# Side-chain replacements in a nanobody against a bacterial ABC transporter permease

The surface covered by the nanobody, on a bacterial ABC transporter permease, consisted of largely hydrophobic strands and loops bordered by helices and charged residues. The target sequence may represent a single domain of the protein.

Target sequence: MYKIDPAKTELAEEFKANPFGPHSAELQKVLNVMRWEPMEGKHVLVNTVPHKEWCLAQLPGKRGVPVTLHEDVKFTDLGEAEWHIFKIRWKKHTGVELEG

Starting nanobody: QLQLQESGPGLVKPSETLSLTCTVSGGFDTSGLYAWGWIRQPPGKGLEWIGHIFSSGRAYYNPSLENRVTISVDTSKNQFSLKLSSVTAADTAVYYCARENVITGLPPHDLEDYRGQGTLVTVSS

The predicted pose of the binder on its target:
């Protein structure tokens, strides 16, 4: 299994500059590891208002339990929202907090 | 197969409340991966999103309509509903119910939007 190298912050800088791609091969490996996290507690974005608003949320991982919305963390720019989630996942996988 | 069917009166008097129900067959998903929504298309115009509701009961609305709209869900009946108060002729439209993919960060090819056939609601005295 690919392990994210916390020293390779240039990959995070690439994502921040271009969250939607195309992405380098190594950044794609990082993103694949992040996207295939277990469902329980997984940070996701909920498109609360189409095209206009996204809200940070977490999946429960259990059938019949609703998504937990973090209504105090909302975005009107999807790129900014994707960067926020990337930072959470980077810290989860590496233990190292990204700046910015 | 997932199917959505709108039902309700096709004619509503001005100032009254428009009320529609969507019945879902073939898989009412309560996992929270989908929202259950209402969309309308006035004659000769584009589609307008009205709002949606999660199986938890949490709803979000188009800001232009939010003071007149209520969406509710009854998971035991596999139904969700729309109430739009104080209607005028401008609310005449074909109304559609839908299952919406609102979650990002999951593989999107396994999650598709579905929409009912639509029902015309005319606001007229």
């Amino acid at each position: 299994m690919y392990k994210i190298d916390p020293a390779k912050t240039e990959l995070a800088e690439e994502f921040k500059a271009n969250p939607f791609g195309p992405h380098s091969a190594e950044l794609q490996k990082v993103l694949n590891v992040m996207r295939w996290e277990p469902m329980e507690g997984k940070h996701v974005l909920v498109n609360t208002v189409p095209h206009k608003e996204w809200c940070l949320a977490q999946l429960p991982g259990k059938r019949g339990v609703p998504v937990t919305l973090h209504e105090d963390v909302k975005f009107t720019d999807l790129g900014e929202a994707e960067w926020h989630i990337f930072k959470i996942r980077w810290k989860k996988h590496t233990g190292v907090e990204l700046e910015g | 197969q997932l199917q959505l069917q709108e039902s309700g009166p096709g004619l509503v008097k001005p100032s009254e409340t428009l009320s529609l129900t969507c019945t879902v067959s073939g898989g009412f998903d309560t996992s929270g991966l989908y929202a259950w929504g209402w969309i309308r298309q006035p004659p000769g115009k584009g589609l307008e999103w009205i709002g949606h509701i999660f199986s938890s009961g949490r709803a979000y609305y188009n800001p232009s309509l939010e003071n007149r709209v209520t969406i509710s869900v009854d998971t035991s009946k596999n139904q969700f509903s729309l109430k739009l108060s104080s209607v005028t002729a401008a609310d005449t439209a074909v109304y559609y119910c839908a299952r919406e993919n609102v979650i990002t960060g999951l593989p999107p090819h396994d999650l598709e939007d579905y929409r009912g056939q639509g029902t015309l609601v005319t606001v007229s005295s």

Residues were numbered sequentially along each chain, not by an antibody scheme. Initially, CDR3 formed backbone hydrogen bonds with target Leu45 and Asn47, CDR2 contacted target Val46, Thr48, Pro66, Leu69 and Glu71, and framework Trp49 rested against target Val49 and Pro50. Every structure and every verdict on binding came from computation, not measurement.

Round 1. The replacement p.Thr104Leu altered a CDR3 residue that hydrogen-bonded to the backbone of target Leu45. It was predicted to be beneficial and entered the running best. Leucine kept the bond between backbones, gave up threonine's additional hydrogen bond and reached target Trp54 and Leu78. Covering these nonpolar side chains probably outweighed the polar loss.

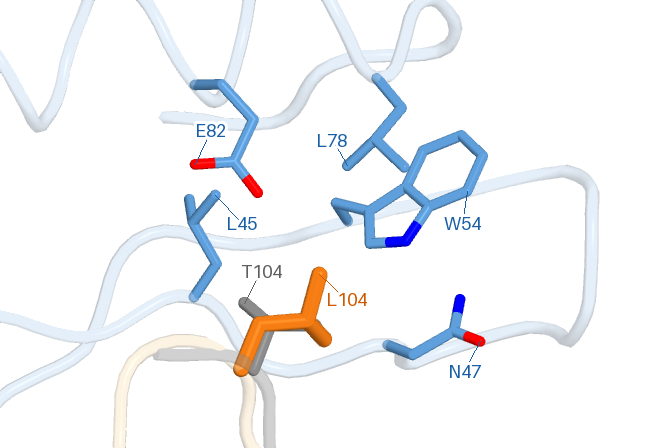
The p.Thr104Leu site, with the old side chain gray, the new one orange and target Leu45, Trp54 and Leu78 among the residues in blue. Dashes in these pictures mark polar contacts in a single prediction; the discussion ignores those that don't recur across predictions.

Round 2. In CDR3, p.Val102Pro replaced a valine whose backbone paired with that of target Asn47. Binding was predicted to diminish sharply, and valine stayed. No reliable pose emerged. Proline lacks an amide hydrogen and restricts the backbone, so it may have disrupted pairing with the target strand.

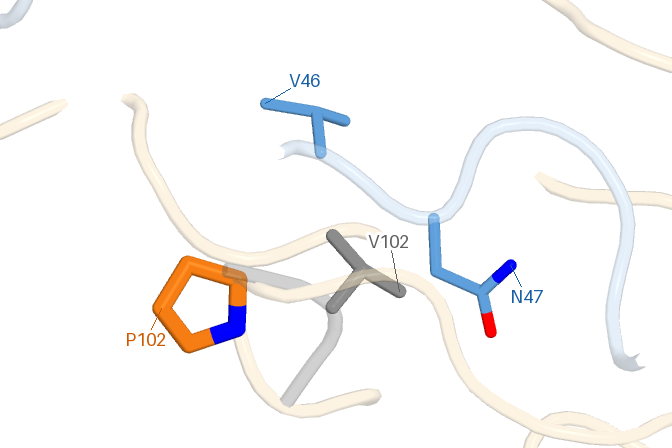
The p.Val102Pro variant laid onto the earlier pose, beside target Val46 and Asn47.

Round 3. With p.Leu104Tyr, an aromatic ring replaced the leucine touching target Trp54 and Leu78. The change was predicted to be strongly deleterious and was discarded. The nanobody could not be placed confidently, leaving the cause uncertain, although the rigid, hydroxyl-tipped ring may have suited this patch poorly.

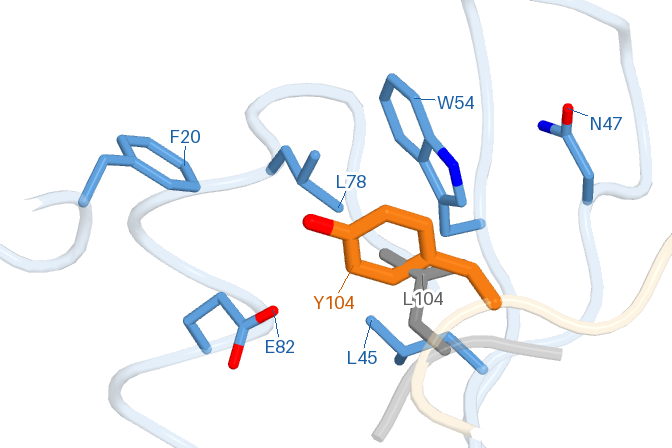
The p.Leu104Tyr site with target Phe20, Leu45, Trp54 and Leu78.

Round 4. The CDR3 isoleucine lying against target Val44 underwent p.Ile103Met. This was predicted to be very harmful, and isoleucine remained. No dependable contacts could be assigned. Since methionine is also hydrophobic, the branched shape of isoleucine, which favors an extended backbone, may have mattered.

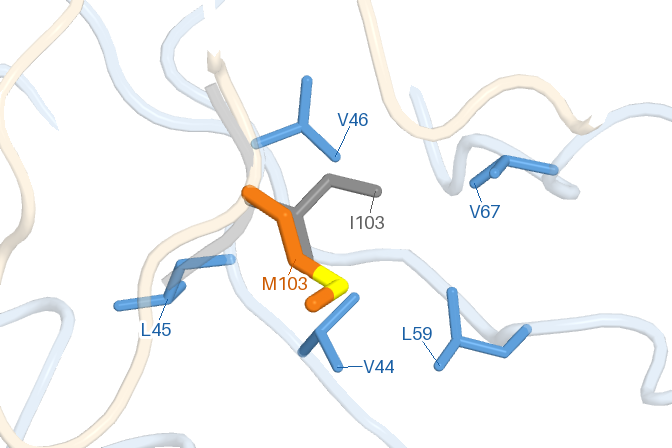
The p.Ile103Met site with target Val44, Val46 and Leu59.

Round 5. The replacement p.Gly105Asp added a carboxylate where CDR3 had only grazed target Arg35 and Lys42. It was predicted to boost binding and was carried forward. Aspartate lay against target Arg89 and formed a salt bridge with it, which apparently outweighed repulsion from nearby target Glu82.

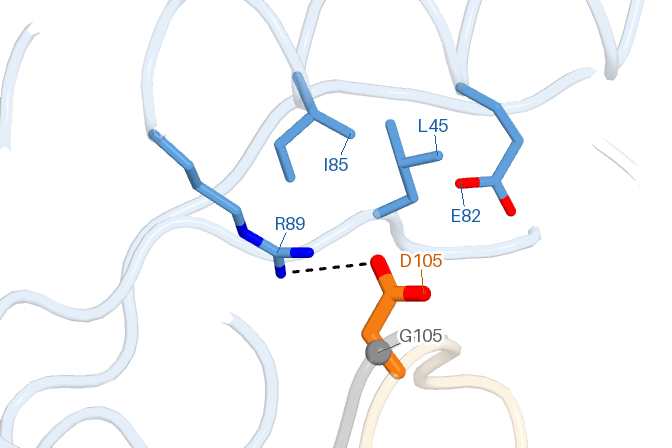
The p.Gly105Asp site with target Glu82, Ile85 and Arg89.

Round 6. The reversion p.Leu104Thr removed a leucine then contacting target Leu45, Trp54 and Leu78. Predicted to be highly deleterious, it was rejected. Threonine preserved the backbone bond to Leu45 but none of the packing, supporting the inference that nonpolar contact made this position valuable.

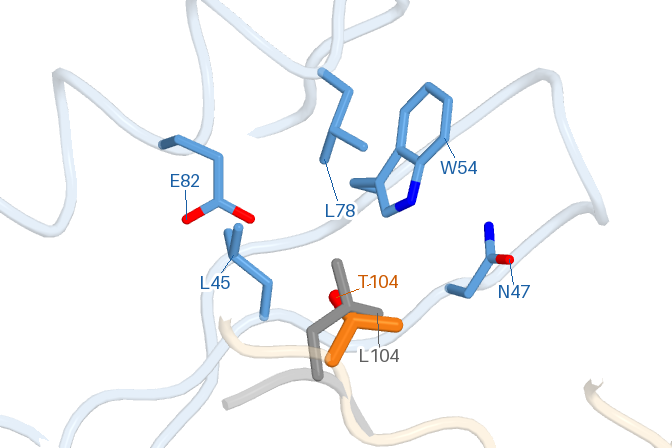
The p.Leu104Thr site with target Leu45, Trp54 and Leu78.

Round 7. In p.Leu104Met, an unbranched side chain replaced the same leucine against target Leu45, Trp54 and Leu78. The prediction was diminished binding, so leucine stayed. Methionine held the backbone bond and touched Leu45 and Leu78, but missed Trp54. That loss may have outweighed gains elsewhere: a hydrogen bond from binder Tyr60 to target Glu71, and contact between binder Ile103 and target Leu59.

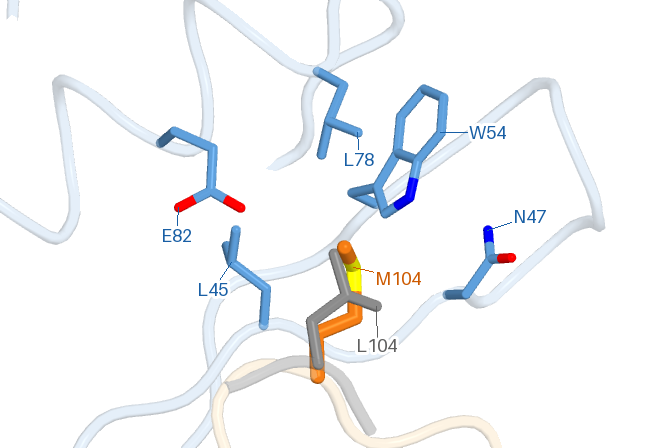
The p.Leu104Met site with target Leu45, Trp54 and Leu78.

Round 8. The replacement p.Leu104Trp enlarged the side chain facing target Leu45, Trp54 and Leu78. It was predicted to be harmful and was dropped. Tryptophan retained leucine's contacts and added target Asn47, but binder Leu106 lost contact with target Met39. The bulky ring may have been accommodated at the expense of the neighboring part of CDR3.

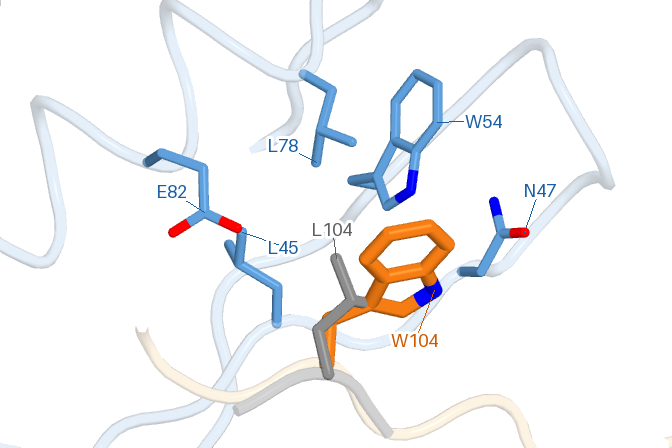
The p.Leu104Trp site with target Leu45, Asn47, Trp54 and Leu78.

Round 9. Two replacements, p.Ile103Leu and p.Asp105Pro, altered the residues that respectively touched target Val44 and formed a salt bridge with target Arg89. Together they were predicted to diminish binding greatly, and neither was kept. No credible pose was obtained. Altered branching, loss of charge or a constrained backbone could each have contributed.

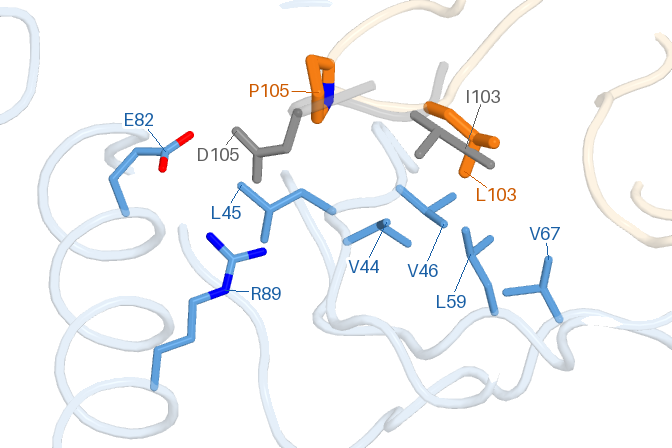
The p.Ile103Leu and p.Asp105Pro sites with target Val44, Glu82 and Arg89.

Round 10. In CDR2, p.Tyr60Glu removed a ring resting on target Thr48 and Leu69. The effect was predicted to be severely deleterious, and tyrosine was retained. The variant's placement was unresolved. Glutamate plausibly sacrificed ring packing while bringing negative charge near target Glu71.

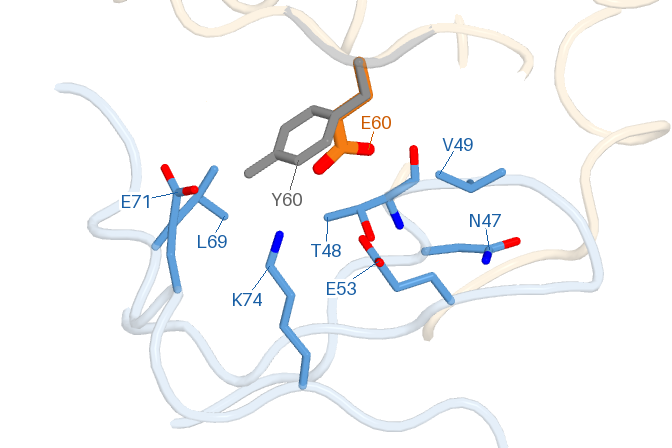
The p.Tyr60Glu variant laid onto the earlier pose, near target Thr48, Leu69 and Glu71.

Round 11. The CDR1 replacement p.Gly32Met added a side chain where glycine had just brushed target Val67. It was predicted to be neutral, leaving the running best unchanged. Methionine met target Pro66, and binder Phe54 reached target Leu69. These added contacts brought no evident benefit, for reasons the model did not reveal.

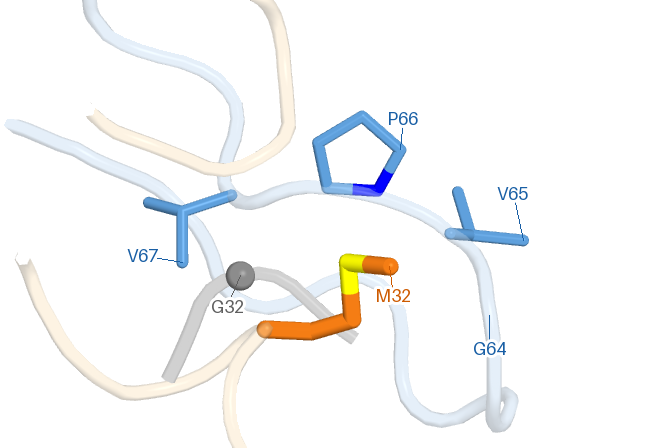
The p.Gly32Met site with target Pro66 and Val67.

Round 12. With p.Ile103Trp, a large aromatic residue replaced the isoleucine beside target Val44. A steep fall in binding was predicted, and the variant was set aside. It yielded no trustworthy pose. Like the methionine result, this suggested that hydrophobicity without the appropriate shape was insufficient here.

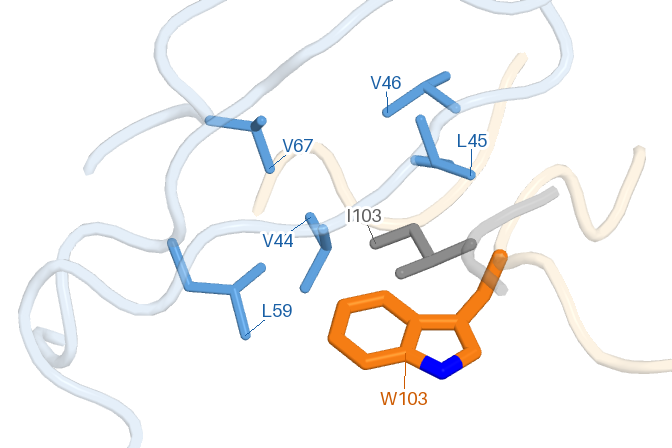
The p.Ile103Trp site with target Val44, Leu59 and Val67.

Round 13. The pair p.Ser31Arg and p.Leu104His changed a CDR1 serine skimming target Pro60 and Gly64 through Val67, and the leucine against target Leu45, Trp54 and Leu78. The combination was predicted to be deleterious and was not adopted. Arginine remained peripheral, while binder Thr30 gained a backbone bond to target Gly64. Histidine hydrogen-bonded to target Glu82 and kept leucine's contacts except Trp54. Poorer nonpolar packing was a plausible cause, although neither replacement was tested alone.

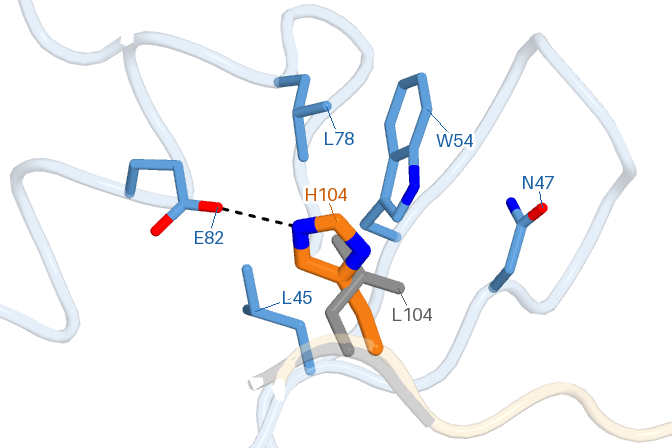
The p.Leu104His site with target Leu45, Trp54, Leu78 and Glu82.

Round 14. In CDR2, p.Arg58Tyr replaced an arginine that formed a salt bridge with target Glu71 while lying near the like-charged target Lys74. This was predicted to be harmful, so arginine stayed. Tyrosine touched target Leu69 instead, which probably failed to compensate for the lost charge pair.

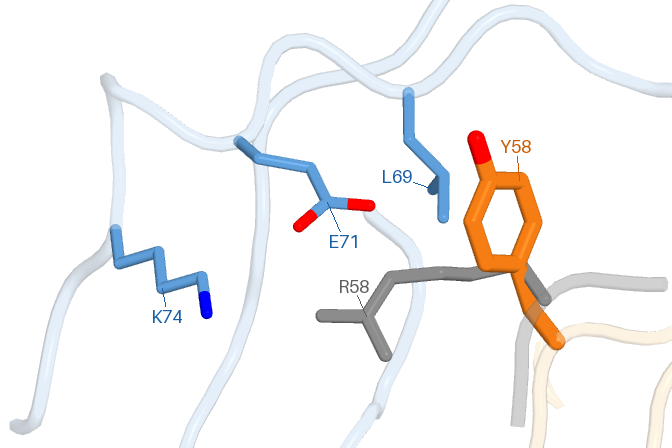
The p.Arg58Tyr site with target Leu69, Glu71 and Lys74.

Round 15. Together, p.Phe54Leu and p.Asp105Gly removed a CDR2 ring from target Val46 and the carboxylate paired with target Arg89. Binding was predicted to diminish, and both were discarded. Leucine contacted target Leu69 instead, while glycine only grazed target Arg35 and Lys42. Binder Ser56, Arg58 and Tyr60 lost packing against target Pro66, Glu71 and Leu69, respectively, although Arg58 gained Leu69. Looser CDR2 packing, the missing salt bridge or both may have been responsible.

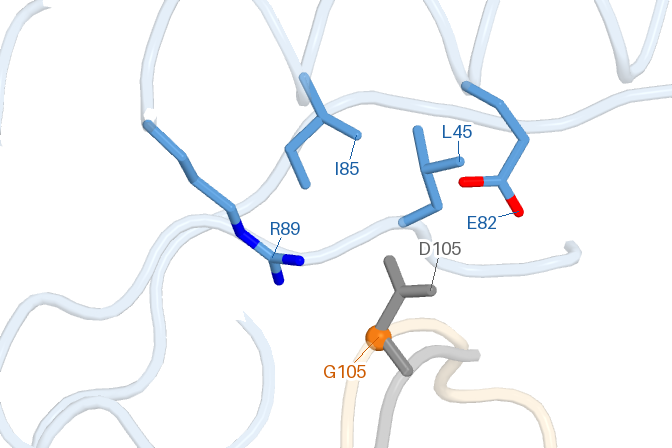
The p.Asp105Gly site with target Glu82, Ile85 and Arg89.

Round 16. The pair p.Thr30Asn and p.Pro107Leu altered a CDR1 threonine in marginal contact with target Gly64 and Val65, and a CDR3 proline against target Trp36. It was predicted to be helpful, and both were kept. Asparagine scarcely reached target Arg63, whereas leucine covered target Arg35 as well as Trp36. Binder Gly32 gained a backbone bond to target Val67, and binder Phe54 and Tyr60 reached target Leu69 and Val49, respectively. Broader helix contact or better seating of CDR1 could have helped, but the contributions were not separable.

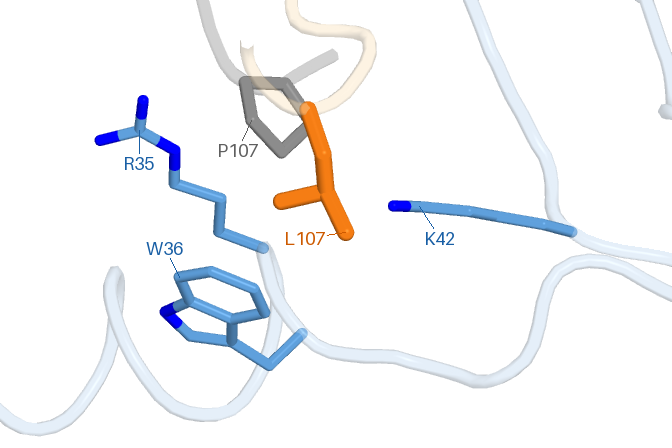
The p.Pro107Leu site with target Arg35, Trp36 and Lys42.

The best design overall carried p.Thr30Asn, p.Thr104Leu, p.Gly105Asp and p.Pro107Leu. It was predicted to bind far better than the starting nanobody, and its interface was modelled with moderate confidence.

Final nanobody: QLQLQESGPGLVKPSETLSLTCTVSGGFDNSGLYAWGWIRQPPGKGLEWIGHIFSSGRAYYNPSLENRVTISVDTSKNQFSLKLSSVTAADTAVYYCARENVILDLLPHDLEDYRGQGTLVTVSS

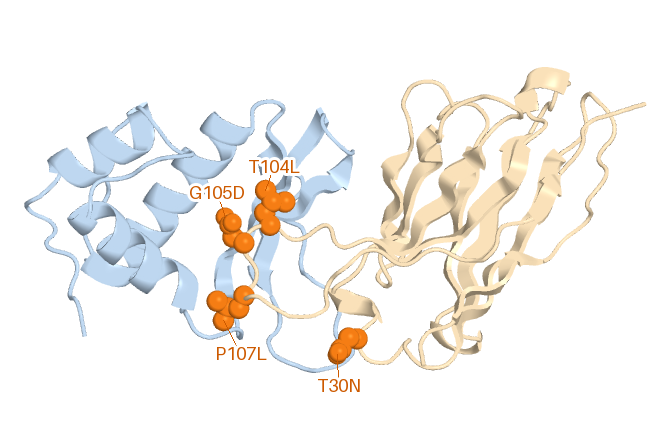
The whole final complex, with the target pale blue, the binder pale orange and side chains differing from the start as orange spheres.

Overall, the predictions favored a binder whose CDR3 backbone paired with target Leu45 and Asn47 through positions 102 and 104, supported by branched hydrophobic side chains: Val102, Ile103 against target Val44, and Leu104 against target Leu45 and Trp54. Aspartate was preferred to glycine at binder position 105, although its salt bridge, like the contact between Leu104 and target Leu78, was absent from the final model. In CDR2, the predictions favored aromatic Tyr60 over target Thr48 and Leu69, and positive Arg58 beside target Glu71. Support for binder Asn30, Phe54 and Leu107 came only from paired replacements.

The predictions disfavored proline at binder position 102, methionine or tryptophan at 103, glutamate at 60 and tyrosine at 58. At 104, threonine and tyrosine fared worst, and methionine and tryptophan also fell short of leucine. Additional contacts alone did not ensure better predicted binding, which appeared to depend more on matching side-chain shape and charge while preserving the backbone pairing.